The target is the transcriptional regulator MraZ from Acidobacteriota.

Target sequence: MFRGHAEAKIDVKGRLKVPSVFLRPLQERYGPDIFTTSLRGDCAWIYPLRIWEQAEQRLARLPSTHRMRRKYEARVSYFGQQSRLDAQGRLIVPSRLRERAGIDGEVVIFGRPDRLEVWNLGRMESELEANPFTDEDQDELTRDLEALDENGDRDG

Starting binder sequence: SHHEDEQARDAMYGEVDRLKAEAAKMTKAQRKVFYAEERVRSDKQIKELHDSGKLSEENTEQVEANFDGLYNPDDEAEAAAKKAQQ

The predicted pose of the binder on its target:
Amino acid sequence: MFRGHAEAKIDVKGRLKVPSVFLRPLQERYGPDIFTTSLRGDCAWIYPLRIWEQAEQRLARLPSTHRMRRKYEARVSYFGQQSRLDAQGRLIVPSRLRERAGIDGEVVIFGRPDRLEVWNLGRMESELEANPFTDEDQDELTRDLEALDENGDRDG
Amino acid sequence: SHHEDEQARDAMYGEVDRLKAEAAKMTKAQRKVFYAEERVRSDKQIKELHDSGKLSEENTEQVEANFDGLYNPDDEAEAAAKKAQQ
Repeated sequence: MFRGHAEAKIDVKGRLKVPSVFLRPLQERYGPDIFTTSLRGDCAWIYPLRIWEQAEQRLARLPSTHRMRRKYEARVSYFGQQSRLDAQGRLIVPSRLRERAGIDGEVVIFGRPDRLEVWNLGRMESELEANPFTDEDQDELTRDLEALDENGDRDG
Repeated sequence: SHHEDEQARDAMYGEVDRLKAEAAKMTKAQRKVFYAEERVRSDKQIKELHDSGKLSEENTEQVEANFDGLYNPDDEAEAAAKKAQQ
């Protein structure tokens, strides 16, 4: 549902005002209830609560003893907090996550199909520079996409 | 308990919703008086829940931020509320 990016600021108390480009579809479609978490502690994930609950239900189809399920759940529980956007479209990013991800001051917010991602602006810029998209990456992506199209045609 | 914490949090979010709906029927001047009175009640209620252990530190922070957002709107929020009254 979300796509693109916006720059924002987080204040000294950890409050982040969701940019209007993301706020309107978030509130209109899902309401104010959210779940803020992370997998690796490198950025904050902000899910509409209903979408997060669907992701939890999907994961729960694996056995409770499944190793990757347990590993995933431990991390998203450690960083996670259910909360709600305030009347001004702000949320508090939990302090544990802010400290781990370096989320203070200037941030960039990415739209993903099912969530927003909040990154330290400088860390994100450094990540993109350190891991550029090459012509070889493009060729591989193109081949993989073409293979999917051909496999679909063969079923038909 | 974890269950009590979630129930207290959700009850406080419900109170924010109730106050917001009531305030939407008011002029800016009426809202200022209304919020000043309600702030006293909500501050006391949150403190009682926190001090009794029914509301965790983390959820107290989130709930307080929600009430603060309601009681202290920025210019954009006030403009939106004014348009809703027209």

Every structure and outcome here comes from computer prediction, not from laboratory measurement.

## Design 1

Does p.Glu61Lys/p.Asp74Val, in the binder's third helix, weaken or strengthen association with the target?

Result: It is predicted to weaken it. Lys61 only grazes target Ile92, which Glu61 rested against. Val74 keeps a backbone hydrogen bond to target Gln88 but loses aspartate's packing there and its salt bridge to target Lys17. Either swap could be responsible, and the starting sequence remains the baseline.

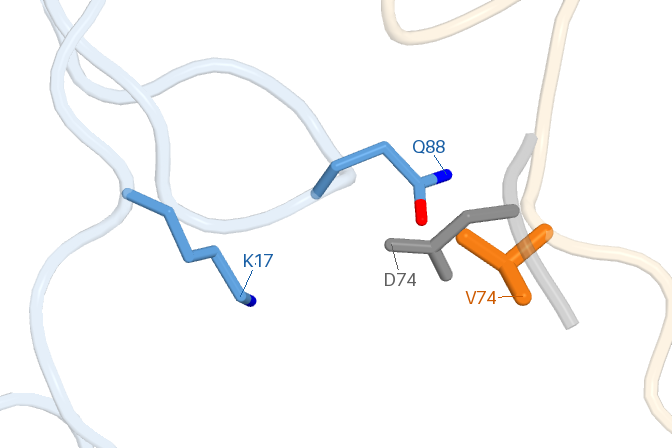
p.Asp74Val near target Lys17 and Gln88, with the old side chain gray, the new one orange and target residues blue. Each close-up shows one of several predicted models, with close polar atoms joined by dashes; some don't hold up in repeat predictions, and the text doesn't count them.

## Design 2

How is binding affected by p.Asn66Arg/p.Asp74Leu?

Result: Very negatively, in the prediction. Asn66, in helix 3, hydrogen-bonds to the backbone of target Arg84 and lies against target Asp86. The variant cannot be placed reliably, so its contacts are unknown. Arginine may be too bulky here, and leucine cannot form Asp74's salt bridge.

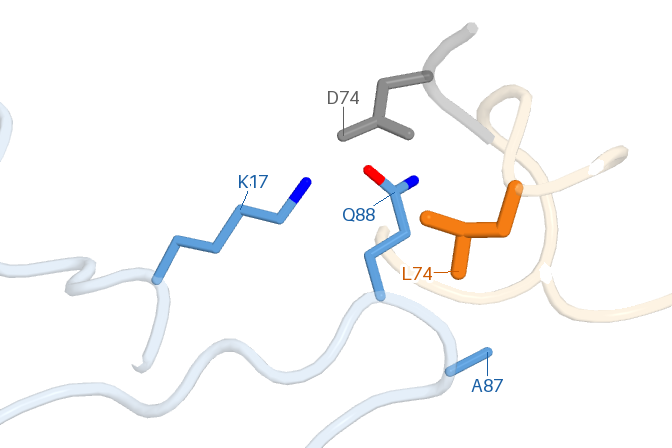
p.Asp74Leu, overlaid on the earlier pose, near target Lys17, Ala87 and Gln88.

## Design 3

Could p.Glu58Arg/p.Glu61Gln weaken the interaction?

Result: Unlikely; predicted binding stays similar. In helix 3, Arg58 hydrogen-bonds to and leans on target Gln81, where Glu58 offered a backbone hydrogen bond. Gln61 still meets target Ile92, while binder Gln62 loses its bond to that residue's backbone. Gains and losses may cancel, and neither swap is kept.

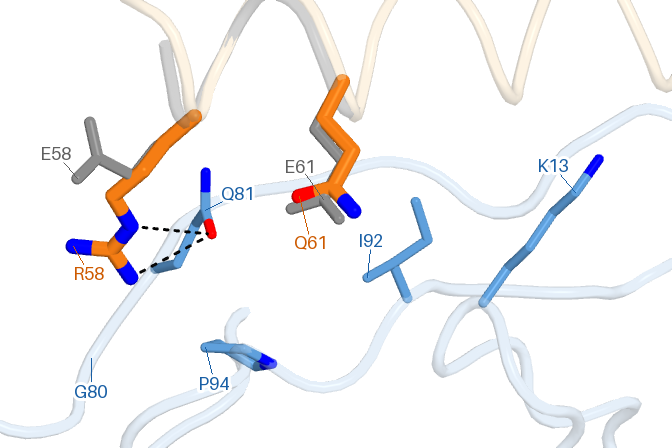
p.Glu58Arg/p.Glu61Gln near target Lys13, Gln81, Ile92 and Pro94.

## Design 4

Does p.Ala65Met weaken or strengthen the association?

Result: It strengthens it in the model. From helix 3, Ala65 reaches only target Ile92, whereas Met65 nestles among target Arg15, Asp86, Arg90, Leu91 and Ile92. Its flexible, nonpolar chain probably fills space against this mostly strand-built surface, outweighing the hydrogen bonds that binder Gln62 and Asn66 lose to the target backbone. This becomes the baseline.

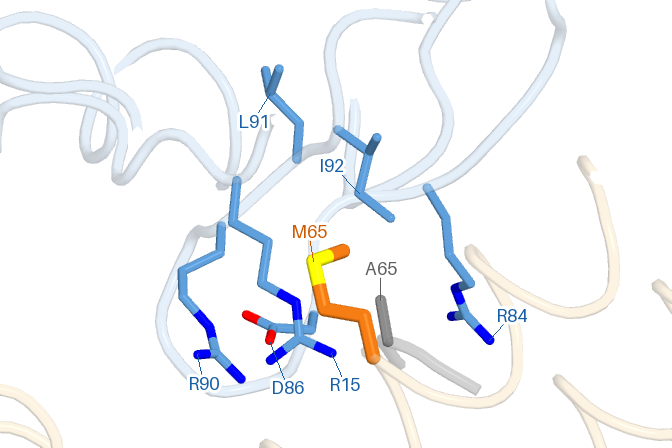
p.Ala65Met among target Arg15, Asp86, Arg90, Leu91 and Ile92.

## Design 5

What does p.Arg9His/p.Asn66Ser do to binding?

Result: Predicted binding falls. In helix 1, arginine and histidine alike only brush target Gln82. The shorter Ser66 gives up asparagine's packing on target Arg84 and scarcely reaches target Asp86. That loss is visible, but the pair does not show which swap is costly.

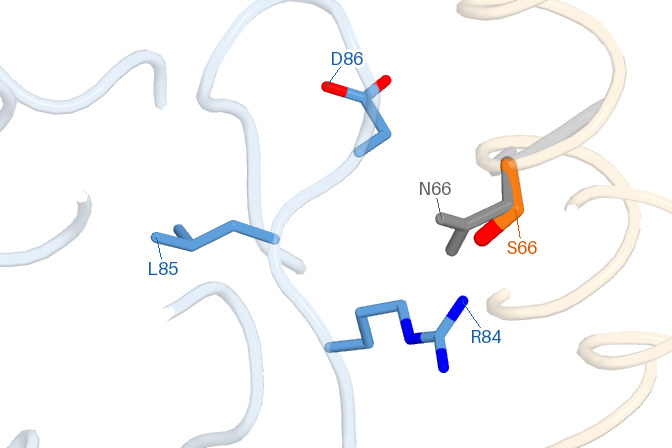
p.Asn66Ser beside target Arg84, Leu85 and Asp86.

## Design 6

Could p.Glu61Ser weaken the interaction?

Result: Unlikely; it is expected to stay similar. With Met65 present, both glutamate and serine merely skim target Ile92, suggesting that position 61 needs neither length nor charge. The baseline stands.

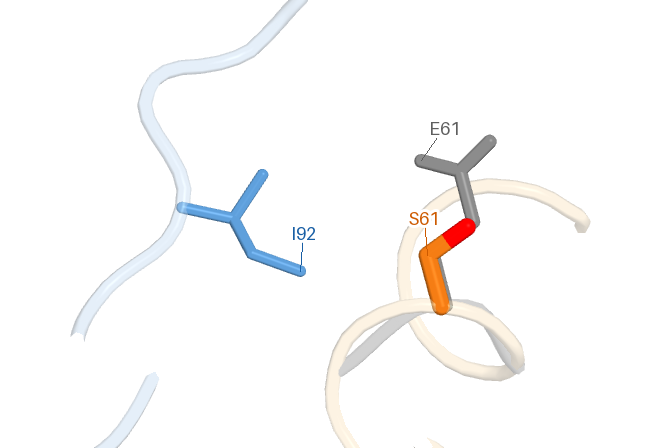
p.Glu61Ser beside target Ile92.

## Design 7

Does p.Glu58Ile/p.Glu61Tyr weaken or strengthen the association?

Result: It weakens the modelled association. Both glutamates had only faint contact. Ile58 now presses on target Gln81, and Tyr61 lies against target Ile92 and Lys13, hydrogen-bonding to the latter's backbone. However, binder Gln62 loses its hold on target Gln81, and binder Asn66 leaves target Arg84. The added bulk may disturb its neighbors.

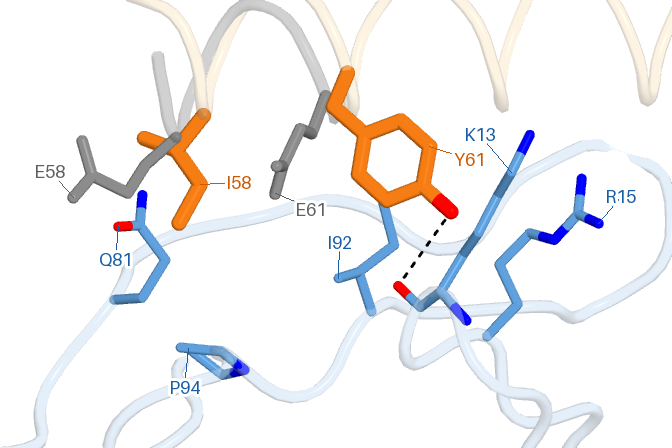
p.Glu58Ile/p.Glu61Tyr near target Lys13, Arg15, Gln81 and Ile92.

## Design 8

How is binding affected by p.Glu22Gln/p.Met65Ala?

Result: Negatively, by prediction. Position 22, in helix 1, has no lasting target contact with either side chain. Ala65 retreats from methionine's broad patch to target Ile92 alone. This reverses design 4, so the lost methionine is the likely cause.

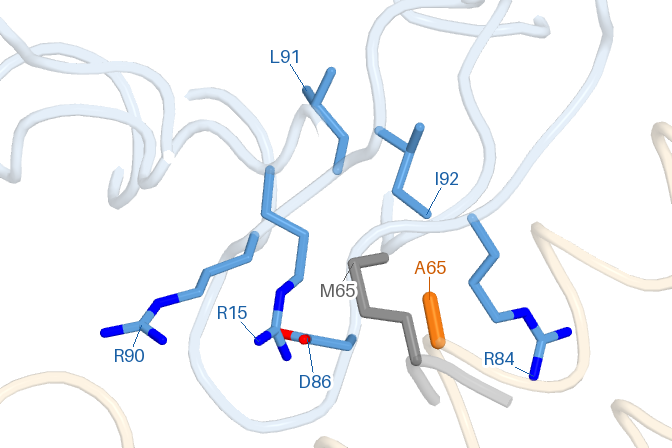
p.Met65Ala facing target Arg15, Asp86, Arg90, Leu91 and Ile92.

## Design 9

Could p.Asp17Trp weaken the interaction?

Result: Yes, it is predicted to. Asp17, in helix 1, forms a salt bridge with target Arg84. Tryptophan finds no stable partner, and binder Asn66 also slips off that arginine. Negative charge appears more useful here than a large ring.

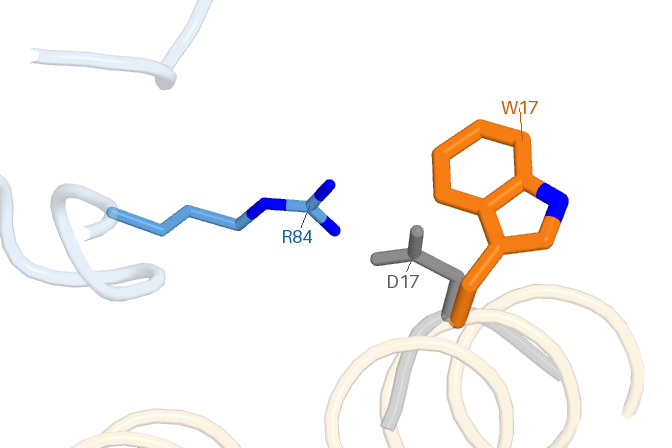
p.Asp17Trp near target Arg84.

## Design 10

Does p.Met65Tyr/p.Asn66Val weaken or strengthen the association?

Result: It is predicted to weaken it greatly, and no dependable pose emerges. Tyrosine's rigid ring may not fit where methionine bends, while branched, nonpolar valine may suit target Arg84 and Asp86 less than asparagine does. Their effects cannot be separated.

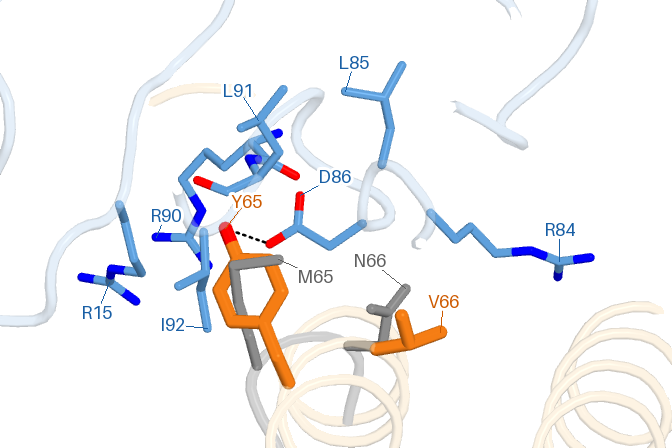
p.Met65Tyr/p.Asn66Val near target Arg15, Arg84, Asp86, Arg90 and Ile92.

## Design 11

What happens to binding with p.Met65Glu?

Result: Computed binding drops sharply. Glu65 forms salt bridges with target Arg15 and Arg90, but loses methionine's packing on target Asp86, Arg90 and Leu91 and brings its charge close to that aspartate. Repulsion and the cost of burying a charge probably outweigh the new pairings.

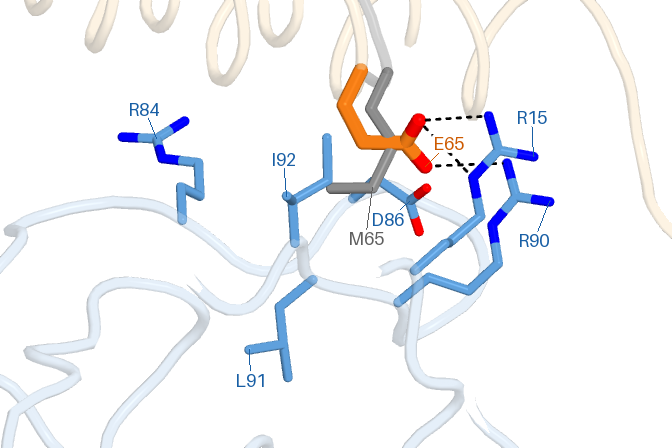
p.Met65Glu among target Arg15, Asp86, Arg90, Leu91 and Ile92.

## Design 12

Could p.Tyr13Lys weaken the interaction?

Result: Yes, and severely, according to the model. Binder Tyr13, in helix 1, rests against target Arg84. The lysine variant has no trustworthy placement, but it plausibly replaces a favorable ring surface with a positive charge that repels the arginine.

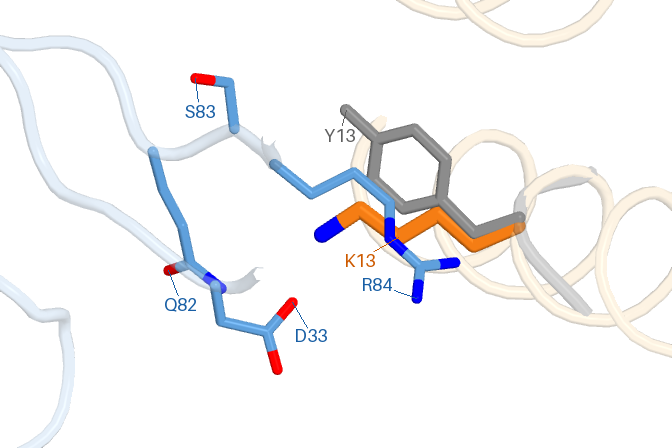
p.Tyr13Lys, overlaid on the earlier pose, near target Asp33, Gln82, Ser83 and Arg84.

## Design 13

Does p.Glu61Ala/p.Gln62Asn weaken or strengthen the association?

Result: It strengthens the predicted association. Ala61, like glutamate, hardly meets target Ile92. Asn62 keeps glutamine's packing on Ile92 but lets go of target Gln81 and Ser83, while binder Asn66 trades packing on target Arg84 for a hydrogen bond to its backbone. Smaller side chains may seat helix 3 better, though the contacts do not clearly explain the gain. Both swaps join Met65 in the baseline.

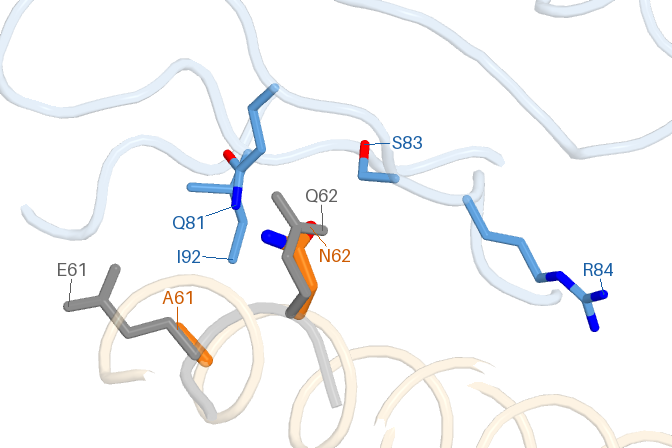
p.Glu61Ala/p.Gln62Asn near target Gln81, Ser83, Arg84 and Ile92.

## Design 14

How is binding affected by p.Asn62Tyr/p.Asp75Lys?

Result: Very negatively, as modelled. Tyr62 extends asparagine's contact with target Ile92 to target Gln81 and Ser83 and hydrogen-bonds to the Ile92 backbone. Position 75, late in helix 3, holds no consistent target contact either way. The added contacts do not explain the drop; crowding or the charge reversal could contribute.

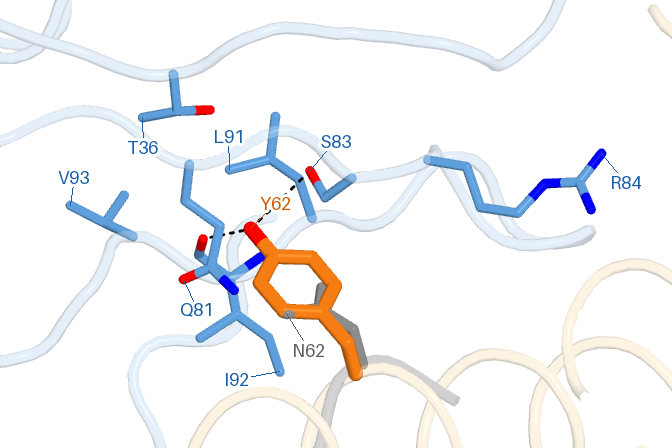
p.Asn62Tyr near target Gln81, Ser83, Leu91 and Ile92.

## Design 15

Could p.Arg9Gln/p.Ala61Ile weaken the interaction?

Result: Yes, a large loss is predicted. Gln9 grazes target Gln82 as arginine did, and Ile61 meets target Ile92 more fully than alanine. The contacts offer no clear cause, although both designs that replace binder Arg9 fare worse, as do both with a bulky hydrophobic residue at 61.

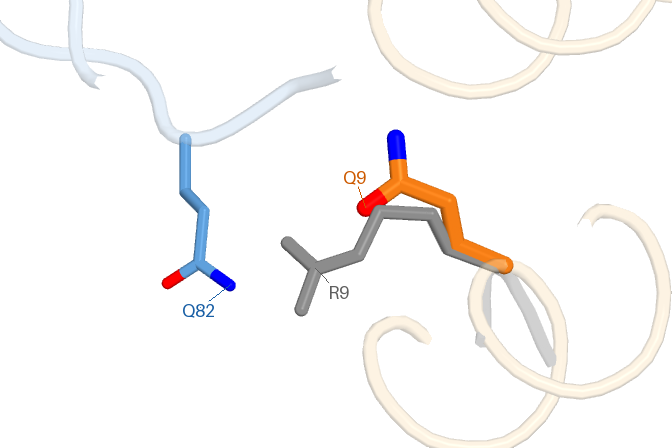
p.Arg9Gln beside target Gln82.

## Design 16

Does p.Asn66Ser/p.Pro73Gln weaken or strengthen the association?

Result: It is predicted to strengthen it. Ser66 gives up asparagine's hydrogen bond and only brushes target Arg84 and Asp86. Gln73, in helix 3, lightly touches target Ala87 as well as Gln88, which proline skimmed. Binder Arg9 and Tyr13 gain hydrogen bonds to the backbone of target Gln82 and Arg84, respectively, and a backbone bond to target Gln88 shifts from binder Asn72 to Gly69.

Removing proline may let the helix settle differently. Ser66 also appears in the weaker design 5, so it cannot be credited alone. Both swaps are kept.

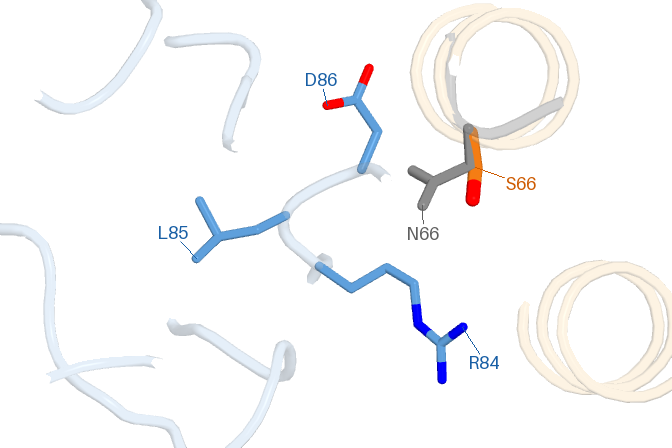
p.Asn66Ser beside target Arg84, Leu85 and Asp86.

## What the predictions favor

Design 16 is the best overall, carrying p.Glu61Ala/p.Gln62Asn/p.Ala65Met/p.Asn66Ser/p.Pro73Gln. It is predicted to bind far better than the starting sequence, with a confidently modelled interface.

Final binder sequence: SHHEDEQARDAMYGEVDRLKAEAAKMTKAQRKVFYAEERVRSDKQIKELHDSGKLSEENTANVEMSFDGLYNQDDEAEAAAKKAQQ

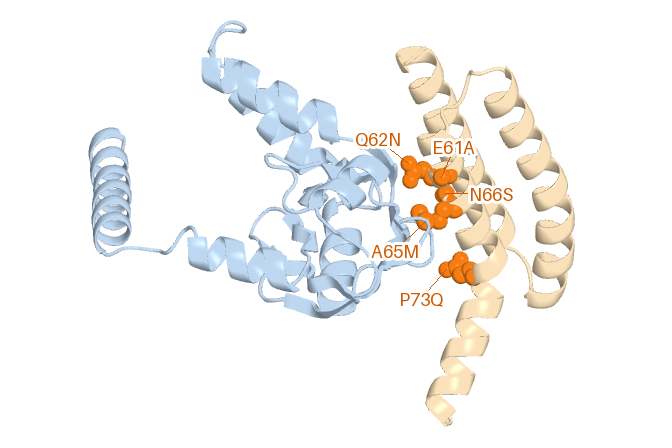
The final complex, with the target pale blue, the binder pale orange and side chains that differ from the start as orange spheres.

In helix 1, the predictions favor aromatic Tyr13 and acidic Asp17 against target Arg84 and, less certainly, Arg9 reaching target Gln82. In helix 3, they favor flexible, nonpolar Met65 on the target patch around Leu91 and Ile92, with modest side chains at 61, 62 and 66, though these were adopted only in paired swaps. Around this core, binder Glu58 hydrogen-bonds to target Gln81, binder Asp68 pairs with target Arg90, and binder Gly69 and Glu76 meet target Gln88.

The predictions disfavor lysine at binder position 13, losing the acid at 17, and shrinking 65 or making it acidic. Bulky residues at 61, 62 and 66 are also suspect, even when they add contacts.